# Reading a nanobody's interface with PhaE

## The starting design and how it sits

The starting design is a nanobody modelled against PhaE, a subunit of bacterial poly(3-hydroxyalkanoate) polymerase. Every structure and outcome here is computed, and nothing rests on a binding measurement.

Target sequence, possibly a single domain: MGFWDNVNDELKKAVEEGWSAVKENAKIGKLRLRTHTLHKKAEKHFAEIGGIVYESSRVPWENPLSRTEVQKLIEEIRKIEAETDALEKEIAALKQKEKPGTGK

Starting nanobody: QVQLVESGGGLVQAGGSLRLSCAASGRTSGIVIYAWFRQAPGKEREFVAAVYDNGITDYADSVKGRFTISRDNAKNTVFLQMNSLKPEDTAVYYCAAREVYRRGYGYSGNFYWGQGTQVTVSS

Structure prediction before any mutation:
Amino acid sequence: MGFWDNVNDELKKAVEEGWSAVKENAKIGKLRLRTHTLHKKAEKHFAEIGGIVYESSRVPWENPLSRTEVQKLIEEIRKIEAETDALEKEIAALKQKEKPGTGK
Amino acid sequence: QVQLVESGGGLVQAGGSLRLSCAASGRTSGIVIYAWFRQAPGKEREFVAAVYDNGITDYADSVKGRFTISRDNAKNTVFLQMNSLKPEDTAVYYCAAREVYRRGYGYSGNFYWGQGTQVTVSS
Repeated sequence: MGFWDNVNDELKKAVEEGWSAVKENAKIGKLRLRTHTLHKKAEKHFAEIGGIVYESSRVPWENPLSRTEVQKLIEEIRKIEAETDALEKEIAALKQKEKPGTGK
Repeated sequence: QVQLVESGGGLVQAGGSLRLSCAASGRTSGIVIYAWFRQAPGKEREFVAAVYDNGITDYADSVKGRFTISRDNAKNTVFLQMNSLKPEDTAVYYCAAREVYRRGYGYSGNFYWGQGTQVTVSS
């Protein structure tokens, strides 16, 4: 088996590895965009909770945590947190696959 | 735009029970909390109990374990069950409704009050 056959095999391997890395980076990019979108949605929910709590602070006996609107916003944030945690785990797993031989 | 009418007050001996009712009418969709307050002669009006739109309740320390607030959403009626009554519970009891609405970038609130019902607890 000649030198040229070995060179051709190495070139094919390098192209396949480069294409796989491009596909994994694109997938990570999509997951990061989704995470960013979810973080922006959570920021809006936090701001709305803040407005409610600010108004509620004028009423000494009121607990804004007991109001339905605040509980619904907190539940939406919890759902976002769970999804973003799952997305970050998926990104971490894809990064482990993308870096073969980095175990050292 | 919300009217509140209390009933069920009266004279009762210490240790007895009373049940107050508050009928709400008008535009009640913005009401997030119904509450009871009381005012004894010579004292300021004080918080007694609240019920939130999800059914969560809160009580002043002086009535915890003796009083129970509840609501019937179908009839727009709020109740205060008062057990183990003491002479110091003697007061005019007021029903209140708290409205909250969006205004500009934030929120604003209003209160609606009933005319009150007398509760007198004798020794």

Residues are numbered sequentially along each chain, with no antibody numbering scheme. The binder's Ile33, Phe37, Phe47, Ala50 and Phe111 gather around Trp61, on a loop of the target. Of the three binding loops, CDR2 follows the target from Asn63 to Gln71, while CDR3 lies along the helix bearing Glu48 and Glu55. Val32 of CDR1 and Val100 of CDR3 rest against the target's Arg67.

## The acidic helix and the Trp61 loop

What happens with tyrosine in place of the binder's Arg102, in CDR3?

This design is expected to be a much weaker binder than the start. Arg102 only grazes the target's Glu48, yet the variant has no reliable binding pose. Losing a positive charge near an acidic helix may matter, but so faint a contact does not explain so large an effect.

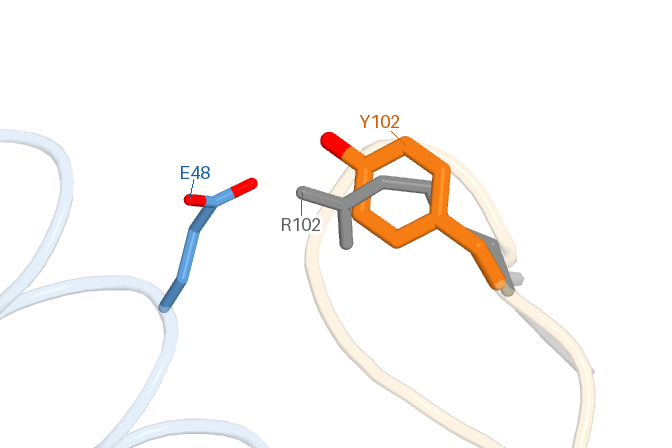
Tyrosine (orange) in place of Arg102 (gray), with the target's Glu48 in blue. The close-ups each come from a single predicted structure, whose polar contacts are dashed; the description keeps to bonds found in a majority of the models.

How does tyrosine fare in place of Arg98, also in CDR3?

A far weaker binder is expected. Arg98 forms salt bridges with the target's Glu55 and Glu62 and leans on Val59, whereas the variant cannot be placed with confidence. A neutral ring cannot replace those charge pairs, which probably outweigh any repulsion from the target's nearby Arg67.

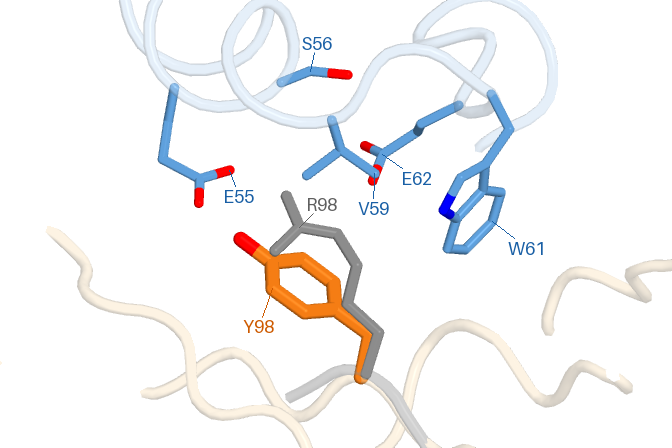
Tyrosine in place of Arg98, overlaid on the earlier pose beside target residues Glu55, Val59 and Glu62.

What does valine in place of Ile33 do in CDR1?

Predicted binding falls sharply. Ile33 sits against the target's Trp61 and Glu62, and with valine no convincing arrangement emerges. Both side chains are branched and hydrophobic, which suggests that isoleucine's extra carbon is needed to fill the space.

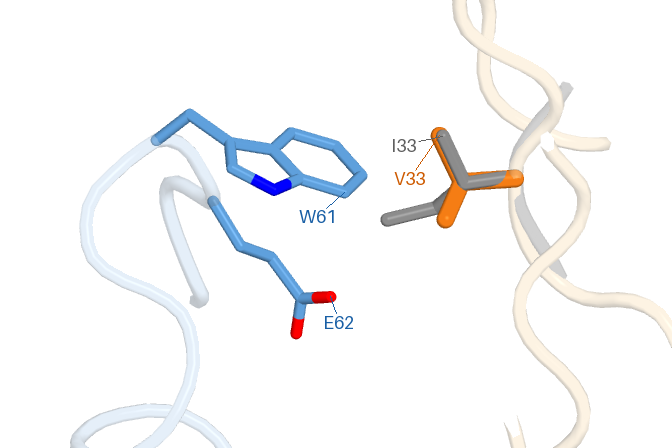
Valine in place of Ile33, with the target's Trp61 and Glu62.

## CDR2 and the neighboring CDR3 contacts

What follows from phenylalanine in place of the binder's Tyr52?

The result is expected to be a much weaker binder. This CDR2 tyrosine lies against the target's Ser66 and Arg67 and hydrogen-bonds to the backbone of Asn63. Phenylalanine lacks only the hydroxyl, yet leaves the pose uncertain, pointing to that bond as an anchor.

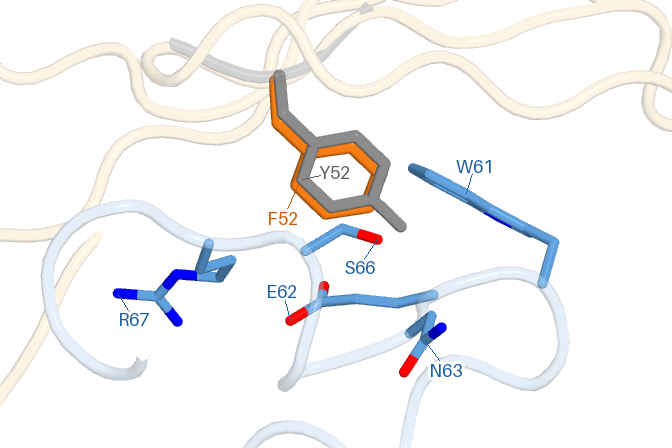
Phenylalanine in place of Tyr52, overlaid on the earlier pose near the target's Asn63, Ser66 and Arg67.

Back in CDR3, what about histidine in place of Arg98?

Binding is predicted to be far weaker than for the start, still the best design so far. No dependable pose is found. Histidine is shorter than arginine and mostly uncharged at neutral pH, so it probably cannot bridge the target's Glu55 and Glu62.

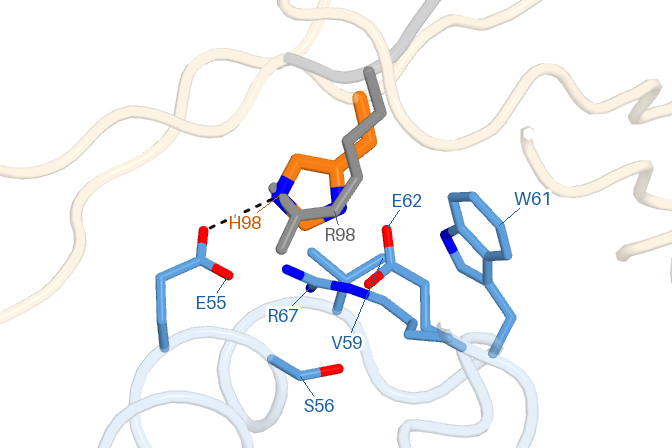
Histidine in place of Arg98, among the target's Glu55, Val59, Glu62 and Arg67.

How does CDR2 respond to tryptophan in place of Tyr52?

The mutation is expected to give a far weaker binder, whose position on the target is unresolved. Tryptophan offers a broad aromatic face, but its bulk and differently placed donor may prevent it from copying tyrosine's bond to the target's Asn63 backbone.

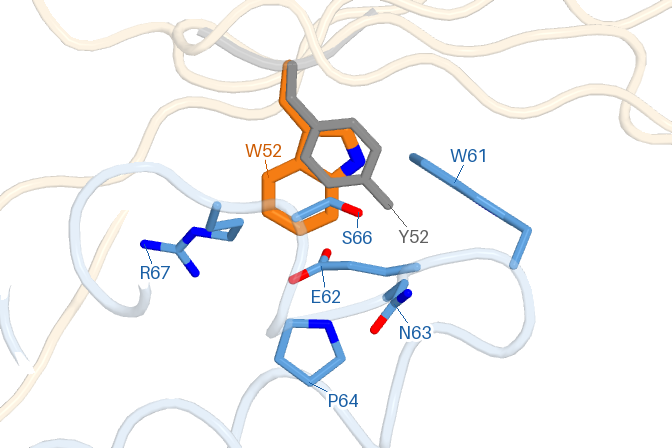
Tryptophan in place of Tyr52, overlaid on the earlier pose with the target's Asn63, Pro64, Ser66 and Arg67.

What is the effect of isoleucine in place of Asn54, further along CDR2?

Modelled binding weakens greatly. Asn54 hydrogen-bonds to the target's Ser66 backbone and Gln71, and through its own backbone to Thr68. The variant lacks a trustworthy pose, plausibly because a branched, nonpolar side chain fits poorly among these polar partners.

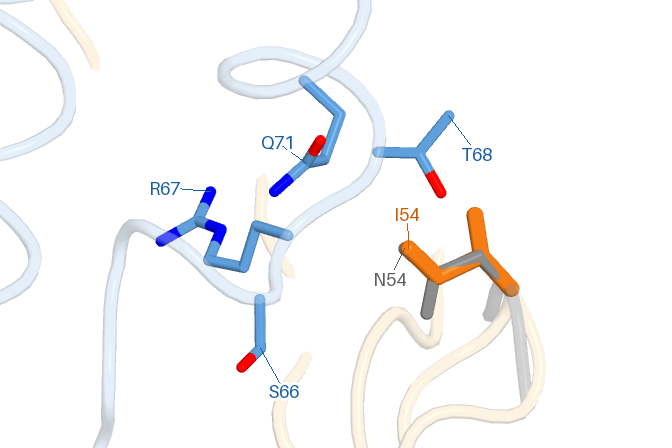
Isoleucine in place of Asn54, near the target's Ser66, Thr68 and Gln71.

What comes of proline in place of Tyr107, in CDR3?

This design is expected to be a weaker binder, though the drop is smaller than the preceding ones. Tyr107 covers the target's Gly51, Ile52 and Glu55 and hydrogen-bonds to Glu48. Proline leaves the placement in doubt, perhaps because it offers less surface and constrains the loop's backbone.

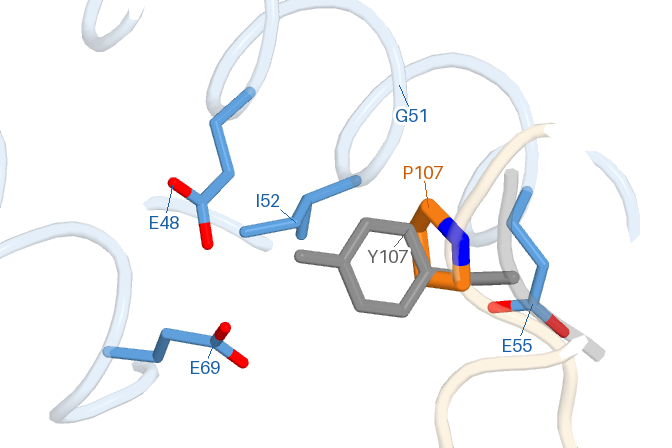
Proline in place of Tyr107, beside the target's Glu48, Gly51, Ile52 and Glu55.

Where does serine in place of the binder's Asp53 lead?

It leads to much weaker predicted binding. From CDR2, Asp53 hydrogen-bonds to both the backbone and side chain of the target's Thr68, while the serine design has no clear pose. Serine may be too short, or without a charge too weak an acceptor, to hold both bonds.

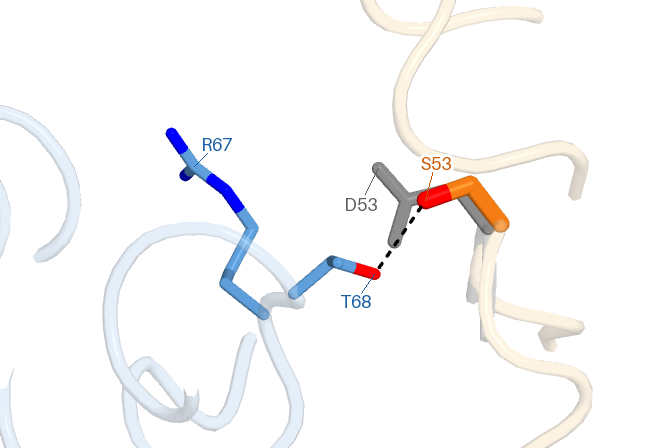
Serine in place of Asp53, with the target's Arg67 and Thr68.

What if CDR2 carries arginine in place of Tyr52?

A much weaker binder is again expected, so the start remains the best design so far. The complex cannot be modelled confidently. Arginine removes the ring that lay on the target's Ser66 and Arg67, and its charge may also repel the latter.

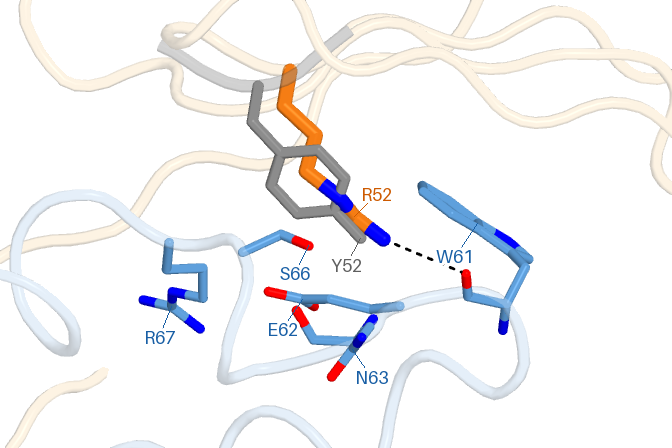
Arginine in place of Tyr52, next to the target's Asn63, Ser66 and Arg67.

## The C-terminal side of CDR3

How does glutamate in place of the binder's Phe111 compare?

It is expected to make a stronger binder, and this becomes the best design so far. Phe111 touched the target's Val59 and Trp61, whereas Glu111 forms a salt bridge with Arg58. The binder's Ala35 and Arg98 now meet the target's Trp61, while its Ala50 loses that contact and its Asp53 loses the bond to the target's Thr68 backbone. Arg98 also comes near the target's like-charged Arg58. The new charge pair seems to more than repay these costs.

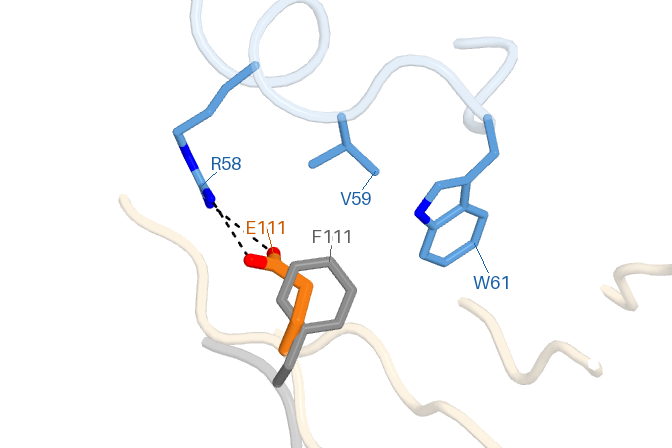
Glutamate in place of Phe111, with the target's Arg58, Val59 and Trp61.

With Glu111 carried forward, what does asparagine in place of the binder's Ser108 do?

Predicted binding is essentially unchanged, and the mutation is not kept. Either residue only brushes the target's Glu55, which may be why the exchange matters little. The binder's Asn54 loses a hydrogen bond to the target's Thr68 at no evident cost.

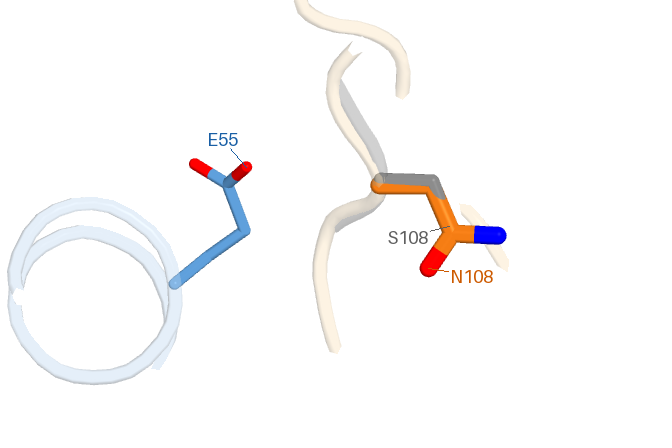
Asparagine in place of Ser108, near the target's Glu55.

## Around the target's Arg67, Thr68 and Glu69

How does the Glu111 design fare with histidine in place of Tyr52, in CDR2?

It is expected to be a far weaker binder, and no credible pose results. Histidine has a ring and can donate a hydrogen bond, but probably falls short of the target's Asn63 backbone. Together with phenylalanine, tryptophan and arginine, it suggests that this site needs both tyrosine's shape and its hydroxyl.

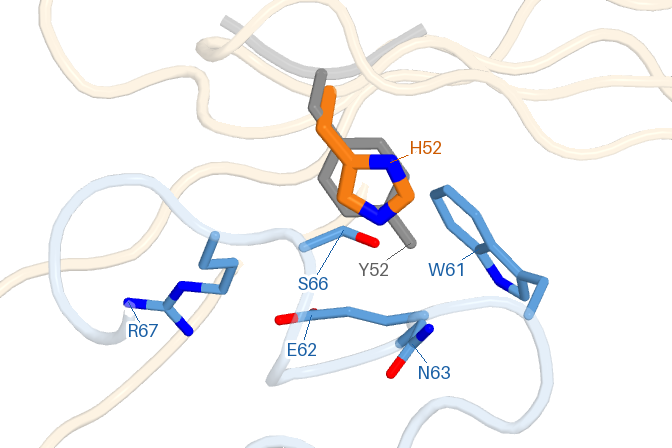
Histidine in place of Tyr52, beside the target's Asn63, Ser66 and Arg67.

In CDR1, what results from tyrosine in place of Val32?

Computed binding drops steeply from that of the best design so far. Val32 fits against the target's Arg67, whose long side chain offers some nonpolar surface. With tyrosine the binding mode is uncertain, possibly because the large ring crowds this spot.

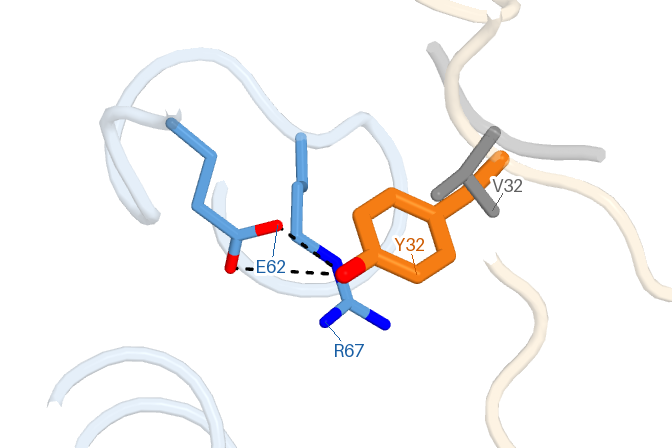
Tyrosine in place of Val32, with the target's Glu62 and Arg67.

And what of serine in place of Asn54, in CDR2?

This design is expected to be a stronger binder, and Ser54 joins Glu111 in the best design so far. Serine keeps the hydrogen bond to the target's Ser66 backbone and bonds to Thr68 through its own backbone, but gives up Gln71. The binder's Asp53 settles against the target's Thr68 and regains its backbone bond, while Tyr52 gains contact with the target's Asn63. In CDR3, Tyr107 loses its bond to the target's Glu48. A small polar residue, unlike isoleucine, may let CDR2 sit closer.

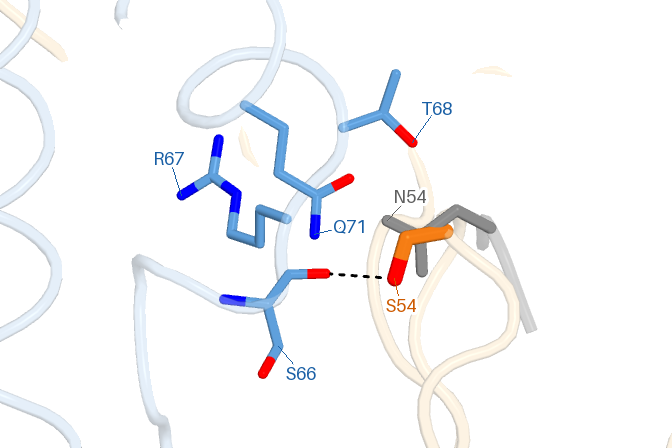
Serine in place of Asn54, near the target's Ser66, Thr68 and Gln71.

On that background, what does arginine in place of the binder's Tyr107 bring?

A stronger binder is expected, making this the best design so far. Tyrosine by now hydrogen-bonds to the target's Glu69, and arginine turns that link into a salt bridge. It loses the target's Gly51 but stays against Ile52 and Glu55. Unlike proline, it apparently has the length to cover the helix, plus a charge suited to these acidic surroundings.

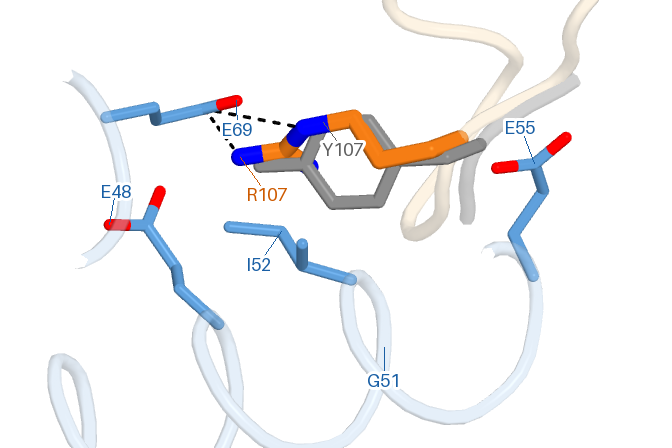
Arginine in place of Tyr107, among the target's Ile52, Glu55 and Glu69.

With Ser54, Arg107 and Glu111 retained, how does the binder do with alanine in place of Val32?

It is expected to bind far more weakly. Alanine scarcely reaches the target's Arg67, against which valine rested. The binder's Arg107 loses its salt bridge to the target's Glu69, and Arg98 its close fit against the target's Glu62, although Tyr52 gains a bond to the target's Trp61 backbone. A small gap in CDR1 may shift the wider interface.

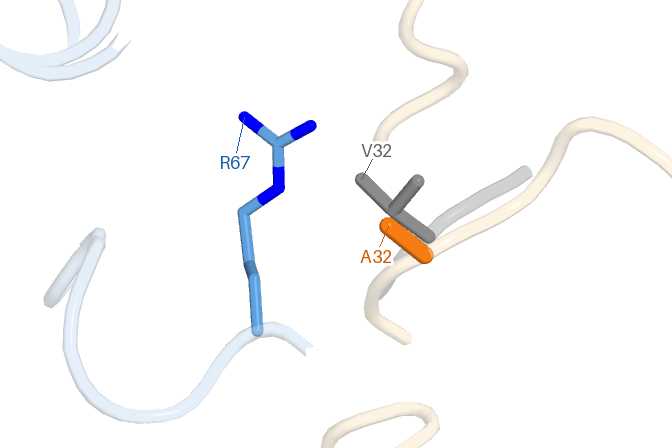
Alanine in place of Val32, facing the target's Arg67.

What changes with asparagine in place of the binder's Val32?

A much weaker binder than the best design so far is expected. Asparagine still lies against the target's Arg67, but the binder's Gly109 loses a backbone hydrogen bond to the target's Arg58. Meanwhile the binder's Arg98 moves clear of like charges and its Arg107 meets the target's Gly51. These mixed changes hardly explain the loss, though partly burying a polar amide may be costly.

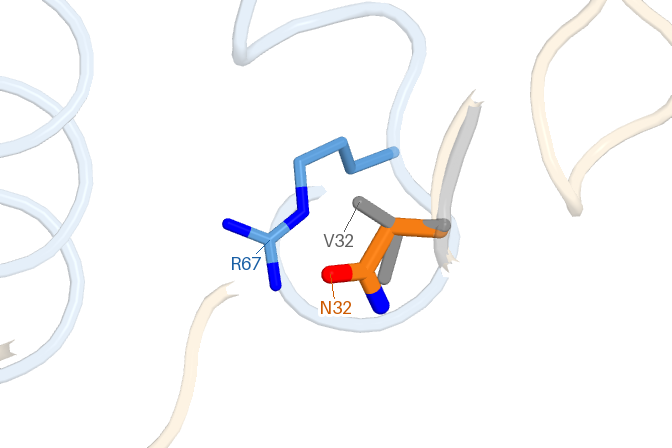
Asparagine in place of Val32, facing the target's Arg67.

## The whole interface

The best design overall has serine in place of Asn54, arginine in place of Tyr107 and glutamate in place of Phe111. It is expected to be a much stronger binder than the start, with an interface modelled at moderate confidence.

Its sequence: QVQLVESGGGLVQAGGSLRLSCAASGRTSGIVIYAWFRQAPGKEREFVAAVYDSGITDYADSVKGRFTISRDNAKNTVFLQMNSLKPEDTAVYYCAAREVYRRGYGRSGNEYWGQGTQVTVSS

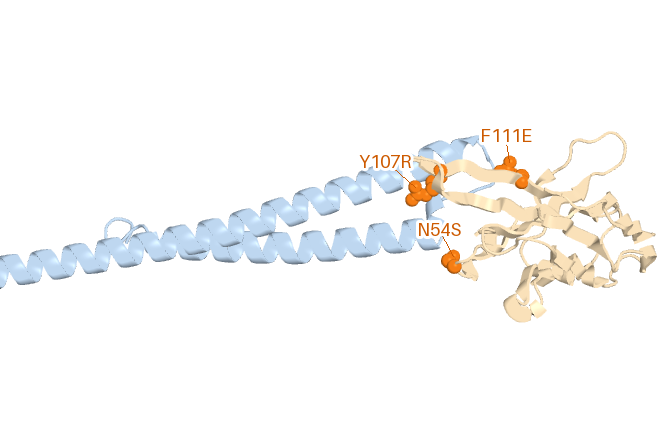
The final complex, with the target pale blue, the binder pale orange and its Ser54, Arg107 and Glu111 side chains as orange spheres.

In CDR3, the predictions favor charges matched to individual partners. The binder's Arg98 pairs with the target's Glu55 and Glu62, and likewise Arg102 with Glu48, Arg107 with Glu69 and Glu111 with Arg58. Binder position 108 accepts serine or asparagine.

In CDR1, they favor closely sized hydrophobic residues: valine at 32 against the target's Arg67, and isoleucine at 33 against its Trp61. The binder's Ala35, Phe37 and Phe47 also surround that tryptophan, though no mutation tests them. In CDR2, tyrosine at 52, aspartate at 53 and a small polar serine at 54 supply hydrogen bonds to the target's backbone.

The predictions disfavor removing the binder's positive charge at 98 or 102, altering the size or polarity of Val32, shortening Ile33 or Asp53, and placing isoleucine at 54 or proline at 107. They also argue against replacing its Tyr52, even with another aromatic residue.